A tryptophan sits in the middle of a largely helical patch on SdhE, an FAD assembly factor from Pseudomonadota. That patch is the target of a 121-residue nanobody. Every structure and binding outcome described here is computed, not measured.

Target sequence: MSASTRSSHGLDDRRKRLLFRCWHRGTKEMDFILGRFADAHIADLSEDEVVDLERLIELADPDLYNAFNDKIVLDPVYADGIFRRIKAFTGSGTPA

Starting nanobody: EVQLVESGGGLVQPGRSLTLSCAASGFPVSENFMTWYRQAPGKQRELVAFIVNKYTYEADSVKGRFTISRDNAKNSIYLQMNSLRPEDTALYYCAAHLLSPHSDHRNSHYWGQGTQVTVSS

A model of the two together, with the target as the first chain:
Amino acid sequence: MSASTRSSHGLDDRRKRLLFRCWHRGTKEMDFILGRFADAHIADLSEDEVVDLERLIELADPDLYNAFNDKIVLDPVYADGIFRRIKAFTGSGTPA
Amino acid sequence: EVQLVESGGGLVQPGRSLTLSCAASGFPVSENFMTWYRQAPGKQRELVAFIVNKYTYEADSVKGRFTISRDNAKNSIYLQMNSLRPEDTALYYCAAHLLSPHSDHRNSHYWGQGTQVTVSS
Repeated sequence: MSASTRSSHGLDDRRKRLLFRCWHRGTKEMDFILGRFADAHIADLSEDEVVDLERLIELADPDLYNAFNDKIVLDPVYADGIFRRIKAFTGSGTPA
Repeated sequence: EVQLVESGGGLVQPGRSLTLSCAASGFPVSENFMTWYRQAPGKQRELVAFIVNKYTYEADSVKGRFTISRDNAKNSIYLQMNSLRPEDTALYYCAAHLLSPHSDHRNSHYWGQGTQVTVSS
């Protein structure tokens, strides 16, 4: 059962690659939103949430940014659990 | 100002070890995404390893041979390179990715100048 120990600090390579992608979106705004969320939560996402996050980050940065700032509404397939979880984490539509 | 200074490269024989260092200034390495890349002549730059928060990653081509680490007191990251092979010959770059808390349009990605590693008989 060494699969859980093949990554340092308990992450598998899929989650490590997802962490890298979240930090390296290409715009400062999306790097900040996704990178901070991934830092905090990459280890506690469910397998379904990992799949959902991988799908969400395939959207273009302008669409994601506008959705997080309440300028547009995403298709429900993207605006489900993981999107709401990220939005709640960052307060990207209403900064504290 | 952000600066990254790599050192520790050189000419080594196959099977030997080498430790690369990257000293950072202008930001704390402990709070940011730090990466080693390499680029051999005529090839694309490739990811070698990264460290962020408590997580480390080494690429498949070097896994088990290379280890990334961080020393927060020296504000530095390292790449321990064991069992070196001729195909590890490349210019090795340290890179940093800094997150901005605001909609600041300044560059968030920084590179060092690189340190050459040559593995040859």

Numbering runs sequentially along each chain, with no antibody scheme. The tryptophan is SdhE's Trp23, accompanied by hydrophobic Leu19, Phe20 and Phe32 and charged Asp13, Lys16, Lys28 and Asp31. Each mutant is made from the best design so far, the parent sequence. Mutated residues always belong to the nanobody, and the partners they touch belong to SdhE.

## L99W

Problem: Leu99 in CDR3 nestles among Trp23, Asp31, Phe32, Gly35 and Arg36. What does tryptophan do here?

Solution: Predicted affinity falls sharply, and no reliable binding pose emerges. The indole is probably too bulky for this space.

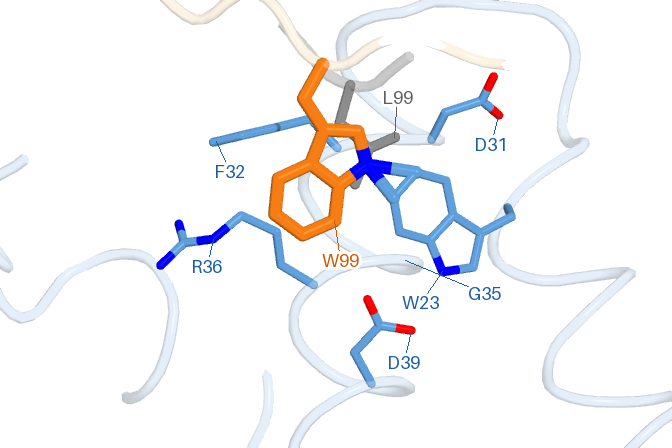
L99W, with the old side chain gray, the new one orange, and target residues including Trp23, Asp31 and Phe32 blue. Here and below, any dashes link polar atoms that lie close in one sampled model; the text goes by what most predictions agree on, which may be fewer bonds.

## K54Q+P101L

Problem: Lys54 in CDR2 rests against His9, and Pro101 in CDR3 against Phe32. How do glutamine and leucine compare?

Solution: The pair is predicted to stabilize the complex and joins the parent sequence. Gln54 makes a backbone hydrogen bond with His9, and Leu101 reaches Glu29 as well as Phe32, though nanobody Arg106 loses its backbone hydrogen bond with target Lys28. Either mutation could supply the gain.

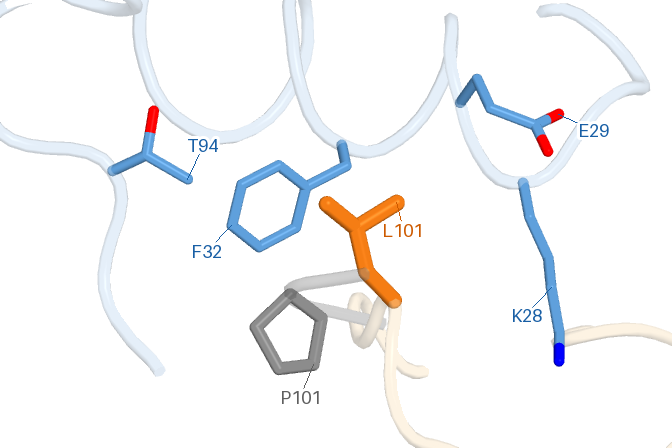
P101L beside target Lys28, Glu29 and Phe32.

## F33G+S100M

Problem: Phe33 in CDR1 lies against Leu19, Phe20, Trp23 and His24, while Ser100 in CDR3 grazes Lys28 and Phe32. What happens with glycine and methionine?

Solution: Predicted affinity falls steeply, leaving the binding mode uncertain. Losing a ring from the hydrophobic center is the likelier cause, though methionine may contribute.

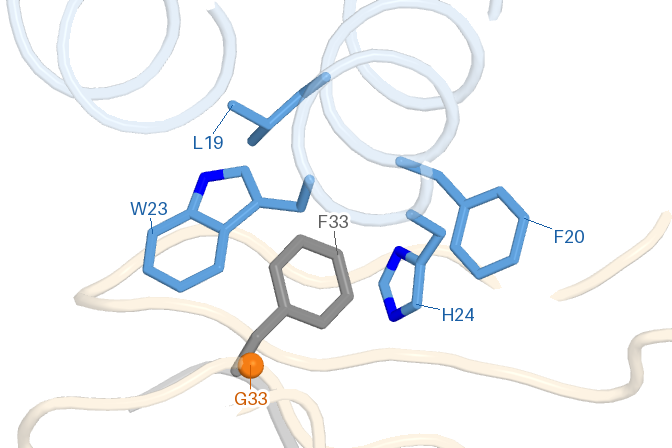
F33G with target Leu19, Phe20, Trp23 and His24.

## L101Y+S108E

Problem: In CDR3, Leu101 touches Glu29 and Phe32, and Ser108 now hydrogen-bonds to Asp31. What do tyrosine and glutamate bring?

Solution: They are predicted to destabilize the complex severely, with no dependable pose. Glutamate may repel Asp31, or tyrosine may crowd Phe32.

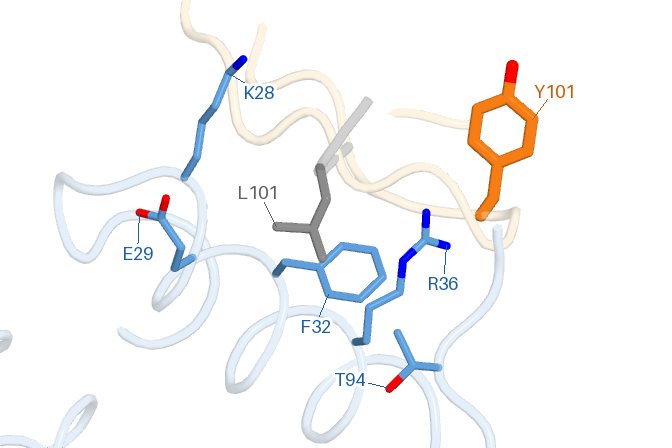
L101Y laid onto the parent's pose, near target Glu29, Phe32 and Arg36.

## H97Y+H105Q

Problem: In CDR3, His97 contacts Trp23 and His24 and hydrogen-bonds to Asp31 and the Trp23 backbone. His105 has a backbone hydrogen bond with Lys28. How do tyrosine and glutamine fare?

Solution: Predicted affinity falls a long way, and the nanobody cannot be placed reliably. Tyrosine may be too long to reproduce His97's hydrogen bonds, but its effect cannot be separated from glutamine's.

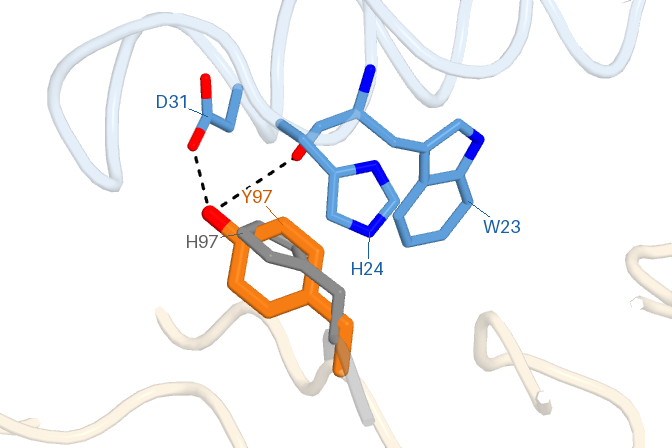
H97Y with target Trp23, His24 and Asp31.

## F33L+H102D

Problem: Phe33 covers Leu19, Phe20, Trp23 and His24, while His102 in CDR3 meets the target's terminal Ala96. What follows from leucine and aspartate?

Solution: The mutant is predicted to destabilize the complex greatly, and its pose is unresolved. As with glycine, position 33 may miss its broad aromatic face, although the new charge at 102 could also matter.

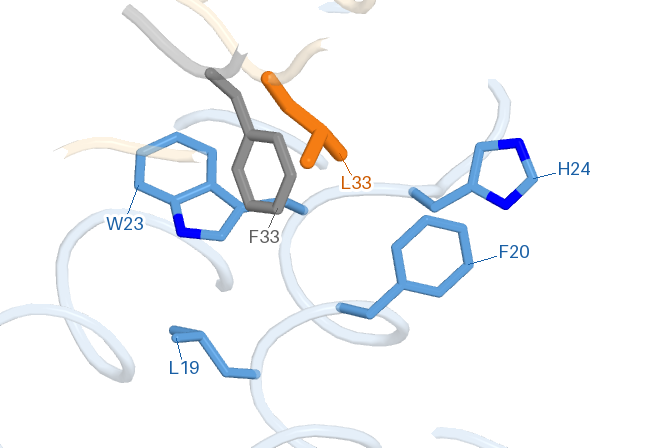
F33L beside target Leu19, Phe20, Trp23 and His24.

## Q54Y+T56W

Problem: Gln54 and Thr56 in CDR2 make backbone hydrogen bonds with His9 and Lys16, respectively. What if both turn aromatic?

Solution: Predicted affinity falls heavily, with no convincing pose. Backbone bonds depend on loop shape, which the large rings might distort.

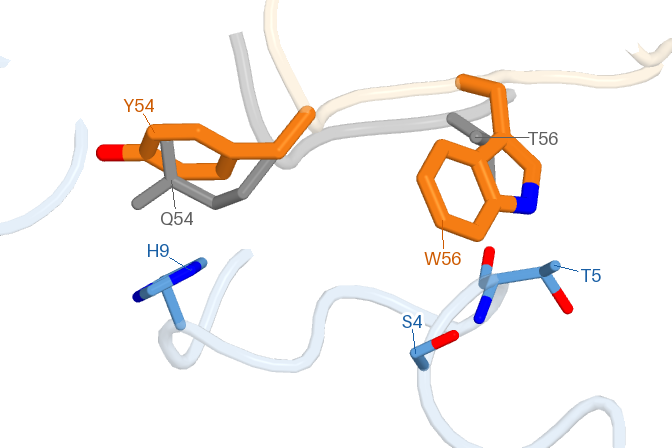
Q54Y+T56W with target Ser4, Thr5 and His9.

## Y55G+R106K

Problem: Tyr55 in CDR2 leans on His9, Leu11, Leu19 and Ile42, while Arg106 in CDR3 brushes Lys28. How do glycine and lysine compare?

Solution: They are predicted to destabilize the complex strongly, leaving its geometry in doubt. R106K keeps its charge, so the lost hydrophobic contact at 55 seems the better explanation.

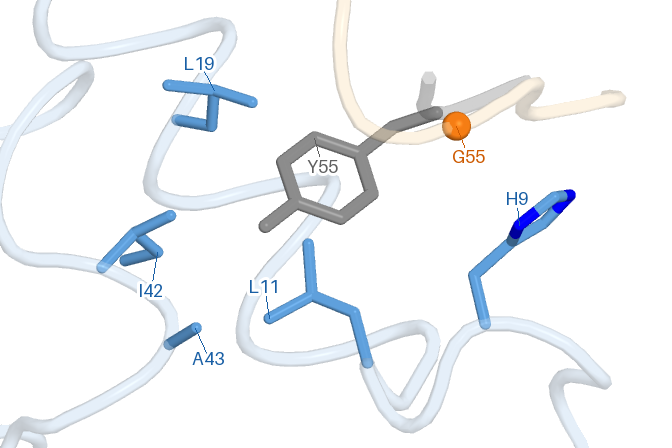
Y55G laid onto the parent's pose, with target His9, Leu11, Leu19 and Ile42.

## Q54P+Y57L

Problem: Gln54 has its backbone bond with His9, and Tyr57 in CDR2 lies along Asp13, Lys16 and Arg17. What do proline and leucine change?

Solution: Predicted affinity falls. Leu57 keeps the same partners, but Pro54 only skims His9. Nanobody Val52 loses contact with target Leu19 and Trp23, and nanobody Asn53 loses a hydrogen bond to target Asp39, although framework Asp60 gains a salt bridge to target Arg17. Proline may be reshaping CDR2.

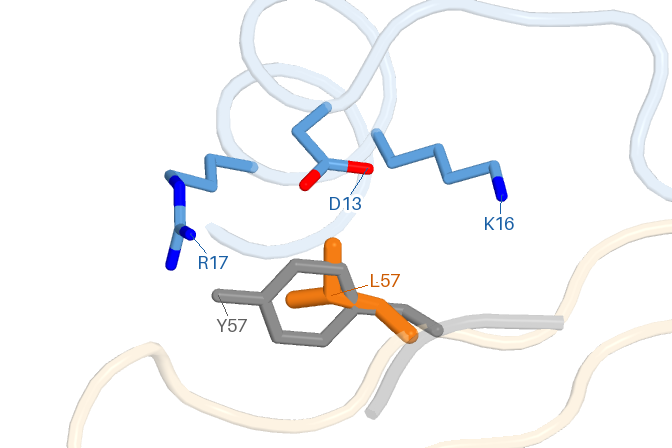
Y57L with target Asp13, Lys16 and Arg17.

## S103G

Problem: Ser103 in CDR3 makes glancing contact with Lys28. Does its side chain matter?

Solution: Predicted affinity holds about level, and the parent sequence stays. Gly103 has no consistent partner, suggesting a peripheral position.

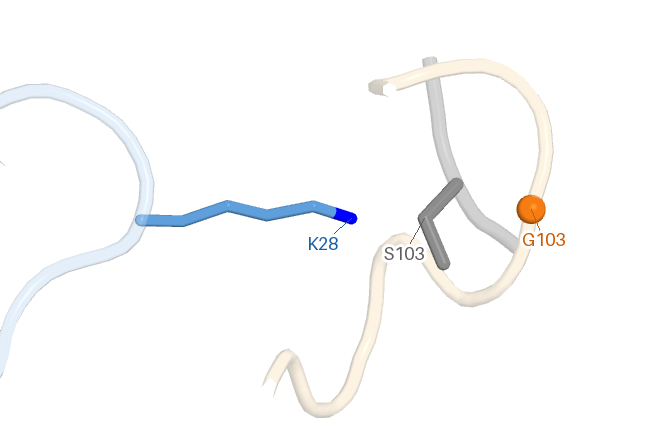
S103G near target Lys28.

## Y57W+L99F

Problem: Tyr57 lines Asp13, Lys16 and Arg17, while Leu99 sits among Trp23, Asp31, Phe32, Gly35 and Arg36. What happens when both grow?

Solution: Predicted affinity falls drastically, and no trustworthy pose remains. The result echoes L99W, suggesting that rings fit poorly at 99, though Trp57 may share the blame.

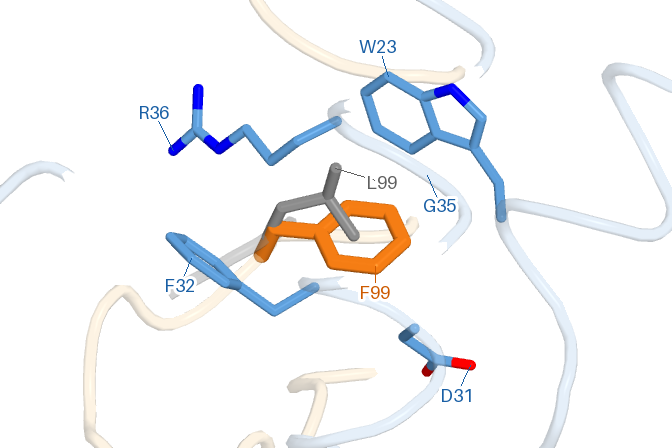
L99F laid onto the parent's pose, among target Trp23, Asp31, Phe32, Gly35 and Arg36.

## Y57F+H97K

Problem: Tyr57 contacts Asp13, Lys16 and Arg17. His97 touches Trp23 and His24 and hydrogen-bonds to Asp31 and the Trp23 backbone. How do phenylalanine and lysine fare?

Solution: Predicted affinity rises, and both mutations enter the parent sequence. Phe57 keeps its partners, while Lys97 stays against Trp23 and trades the hydrogen bonds for a salt bridge with Asp31. In the framework, Tyr37 gains contact with target Phe20 and Asp60 pairs with target Arg17.

The nanobody's Val52 and Asn53 contacts disappear, as in Q54P+Y57L, so those losses alone seem not to decide either outcome. The Lys97 charge pair plausibly helps, but neither mutation is tested alone.

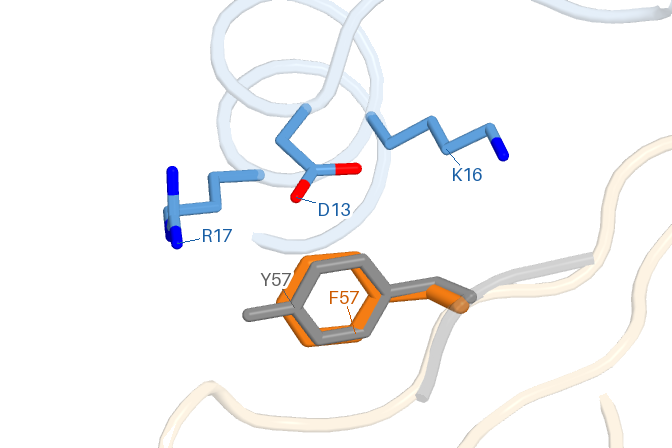
Y57F beside target Asp13, Lys16 and Arg17.

## Y55I

Problem: Tyr55 now rests on Leu11 and Leu19. What does isoleucine do instead?

Solution: Predicted affinity is essentially unchanged, so tyrosine stays. Ile55 touches Lys16 instead, suggesting that another hydrophobic side chain can find comparable contact.

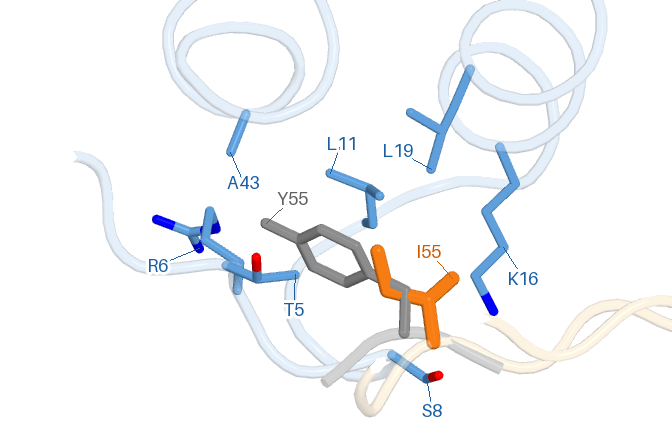
Y55I with target residues including Leu11, Lys16 and Leu19.

## F50L

Problem: Phe50 in CDR2 presses against Lys16 and Phe20. How does leucine compare?

Solution: This single mutation is predicted to destabilize the complex severely, with no well-defined pose. Hydrophobicity alone seems insufficient, and the flat ring probably supplies the fit against Phe20.

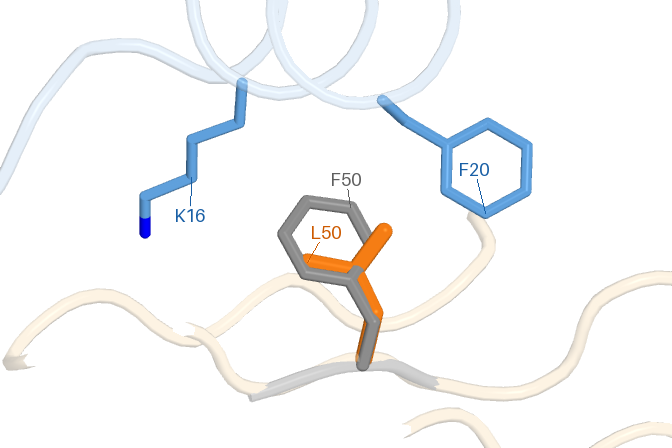
F50L laid onto the parent's pose, with target Lys16 and Phe20.

## F50H+S100T

Problem: Phe50 contacts Lys16 and Phe20, while Ser100 now just reaches Arg36. What about histidine and threonine?

Solution: Predicted affinity falls sharply, and the placement is unreliable. Histidine's smaller, polar ring likely makes a poor substitute, although threonine's role is unknown.

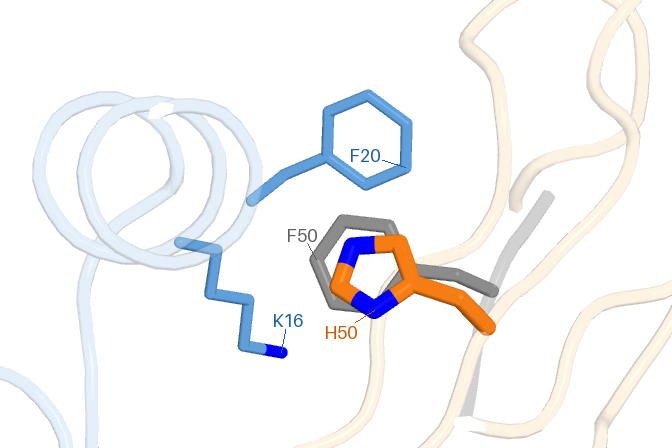
F50H beside target Lys16 and Phe20.

## Y55K+F57Y

Problem: Tyr55 touches Leu11 and Leu19, and Phe57 meets Asp13, Lys16 and Arg17. What follows from lysine at 55 and a return to tyrosine at 57?

Solution: Predicted affinity falls steeply, without a credible pose. Earlier parents accommodate Tyr57, so suspicion rests on placing a charge beside the target's leucines.

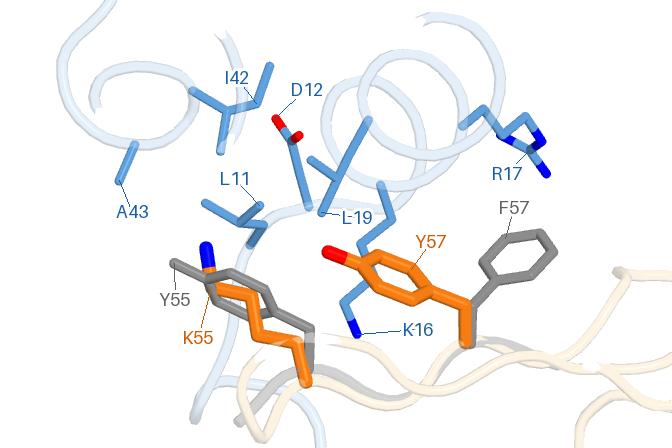
Y55K+F57Y laid onto the parent's pose, near target Leu11, Lys16, Arg17 and Leu19.

## S108N

Problem: In this parent sequence, Ser108 only brushes Lys28. What does asparagine change?

Solution: It is predicted to stabilize the complex and is carried forward. Asn108 contacts Lys28 and Phe32 and hydrogen-bonds to Asp31, while nanobody Lys97 settles against target His24 and Asp31. A neutral amide probably offers extra reach without glutamate's repulsion.

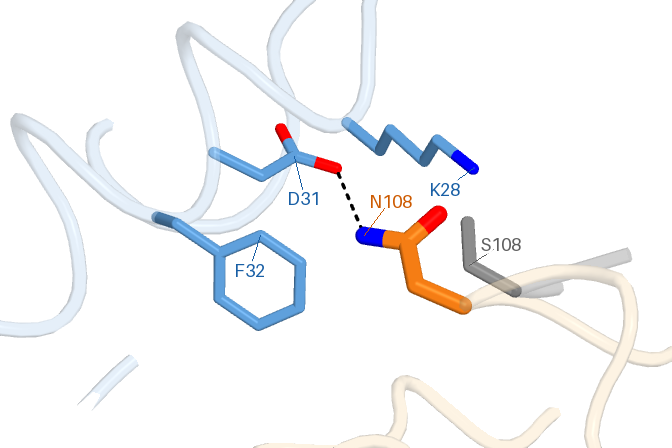
S108N with target Lys28, Asp31 and Phe32.

## L101V

Problem: Leu101 rests against Phe32. How does the shorter valine fare?

Solution: Predicted affinity scarcely moves, and leucine is retained. Val101 still touches Phe32, so a modest aliphatic side chain appears sufficient.

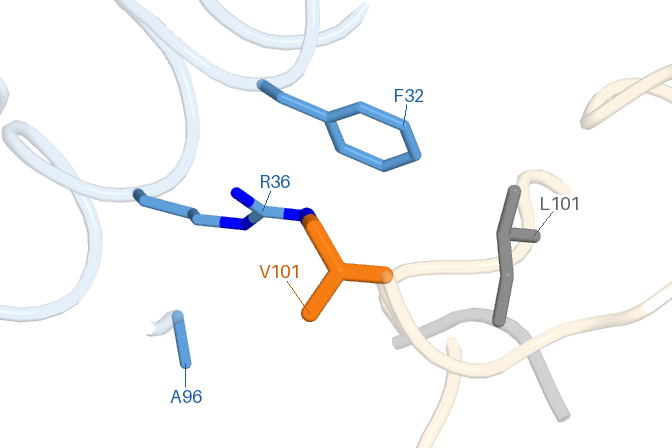
L101V near target Phe32, Arg36 and Ala96.

## What SdhE wants from a binder

The best design carries K54Q+Y57F+H97K+P101L+S108N. Its predicted affinity is far above the starting nanobody's, and its interface is modelled with confidence.

Final sequence: EVQLVESGGGLVQPGRSLTLSCAASGFPVSENFMTWYRQAPGKQRELVAFIVNQYTFEADSVKGRFTISRDNAKNSIYLQMNSLRPEDTALYYCAAKLLSLHSDHRNNHYWGQGTQVTVSS

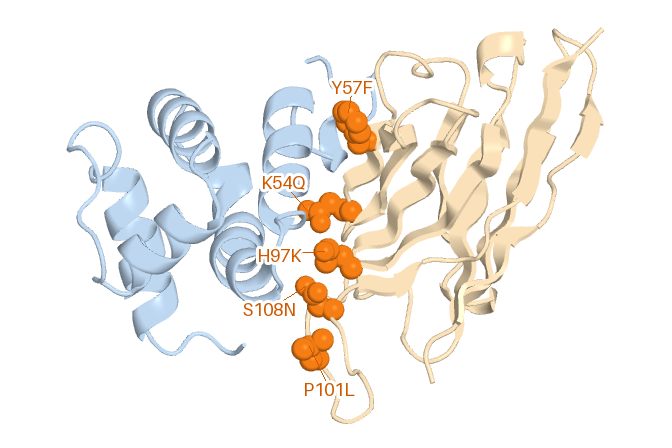
The final complex, with SdhE pale blue, the nanobody pale orange, and side chains that differ from the start as orange spheres.

The predictions favor phenylalanines at nanobody positions 33 and 50, covering the target's Phe20 region, and leucine at 99 against target Trp23. Single mutations support the choices at 50 and 99, whereas the evidence at 33 comes from pairs. Facing target Asp31, they favor lysine at 97 and a neutral hydrogen-bond donor, asparagine, at 108.

The edges look more permissive: tyrosine or isoleucine at 55, leucine or valine at 101. Phenylalanine at 57 lies along the target's charged helix, where framework Asp60 and Lys63 form salt bridges with target Arg17 and Asp13, respectively.

The predictions argue against shrinking the central rings or putting an aromatic at 99. More tentatively, since the evidence is paired, they disfavor glycine or lysine at 55, proline at 54, bulky rings at 54, 56, 97 or 101, and a negative charge at 108.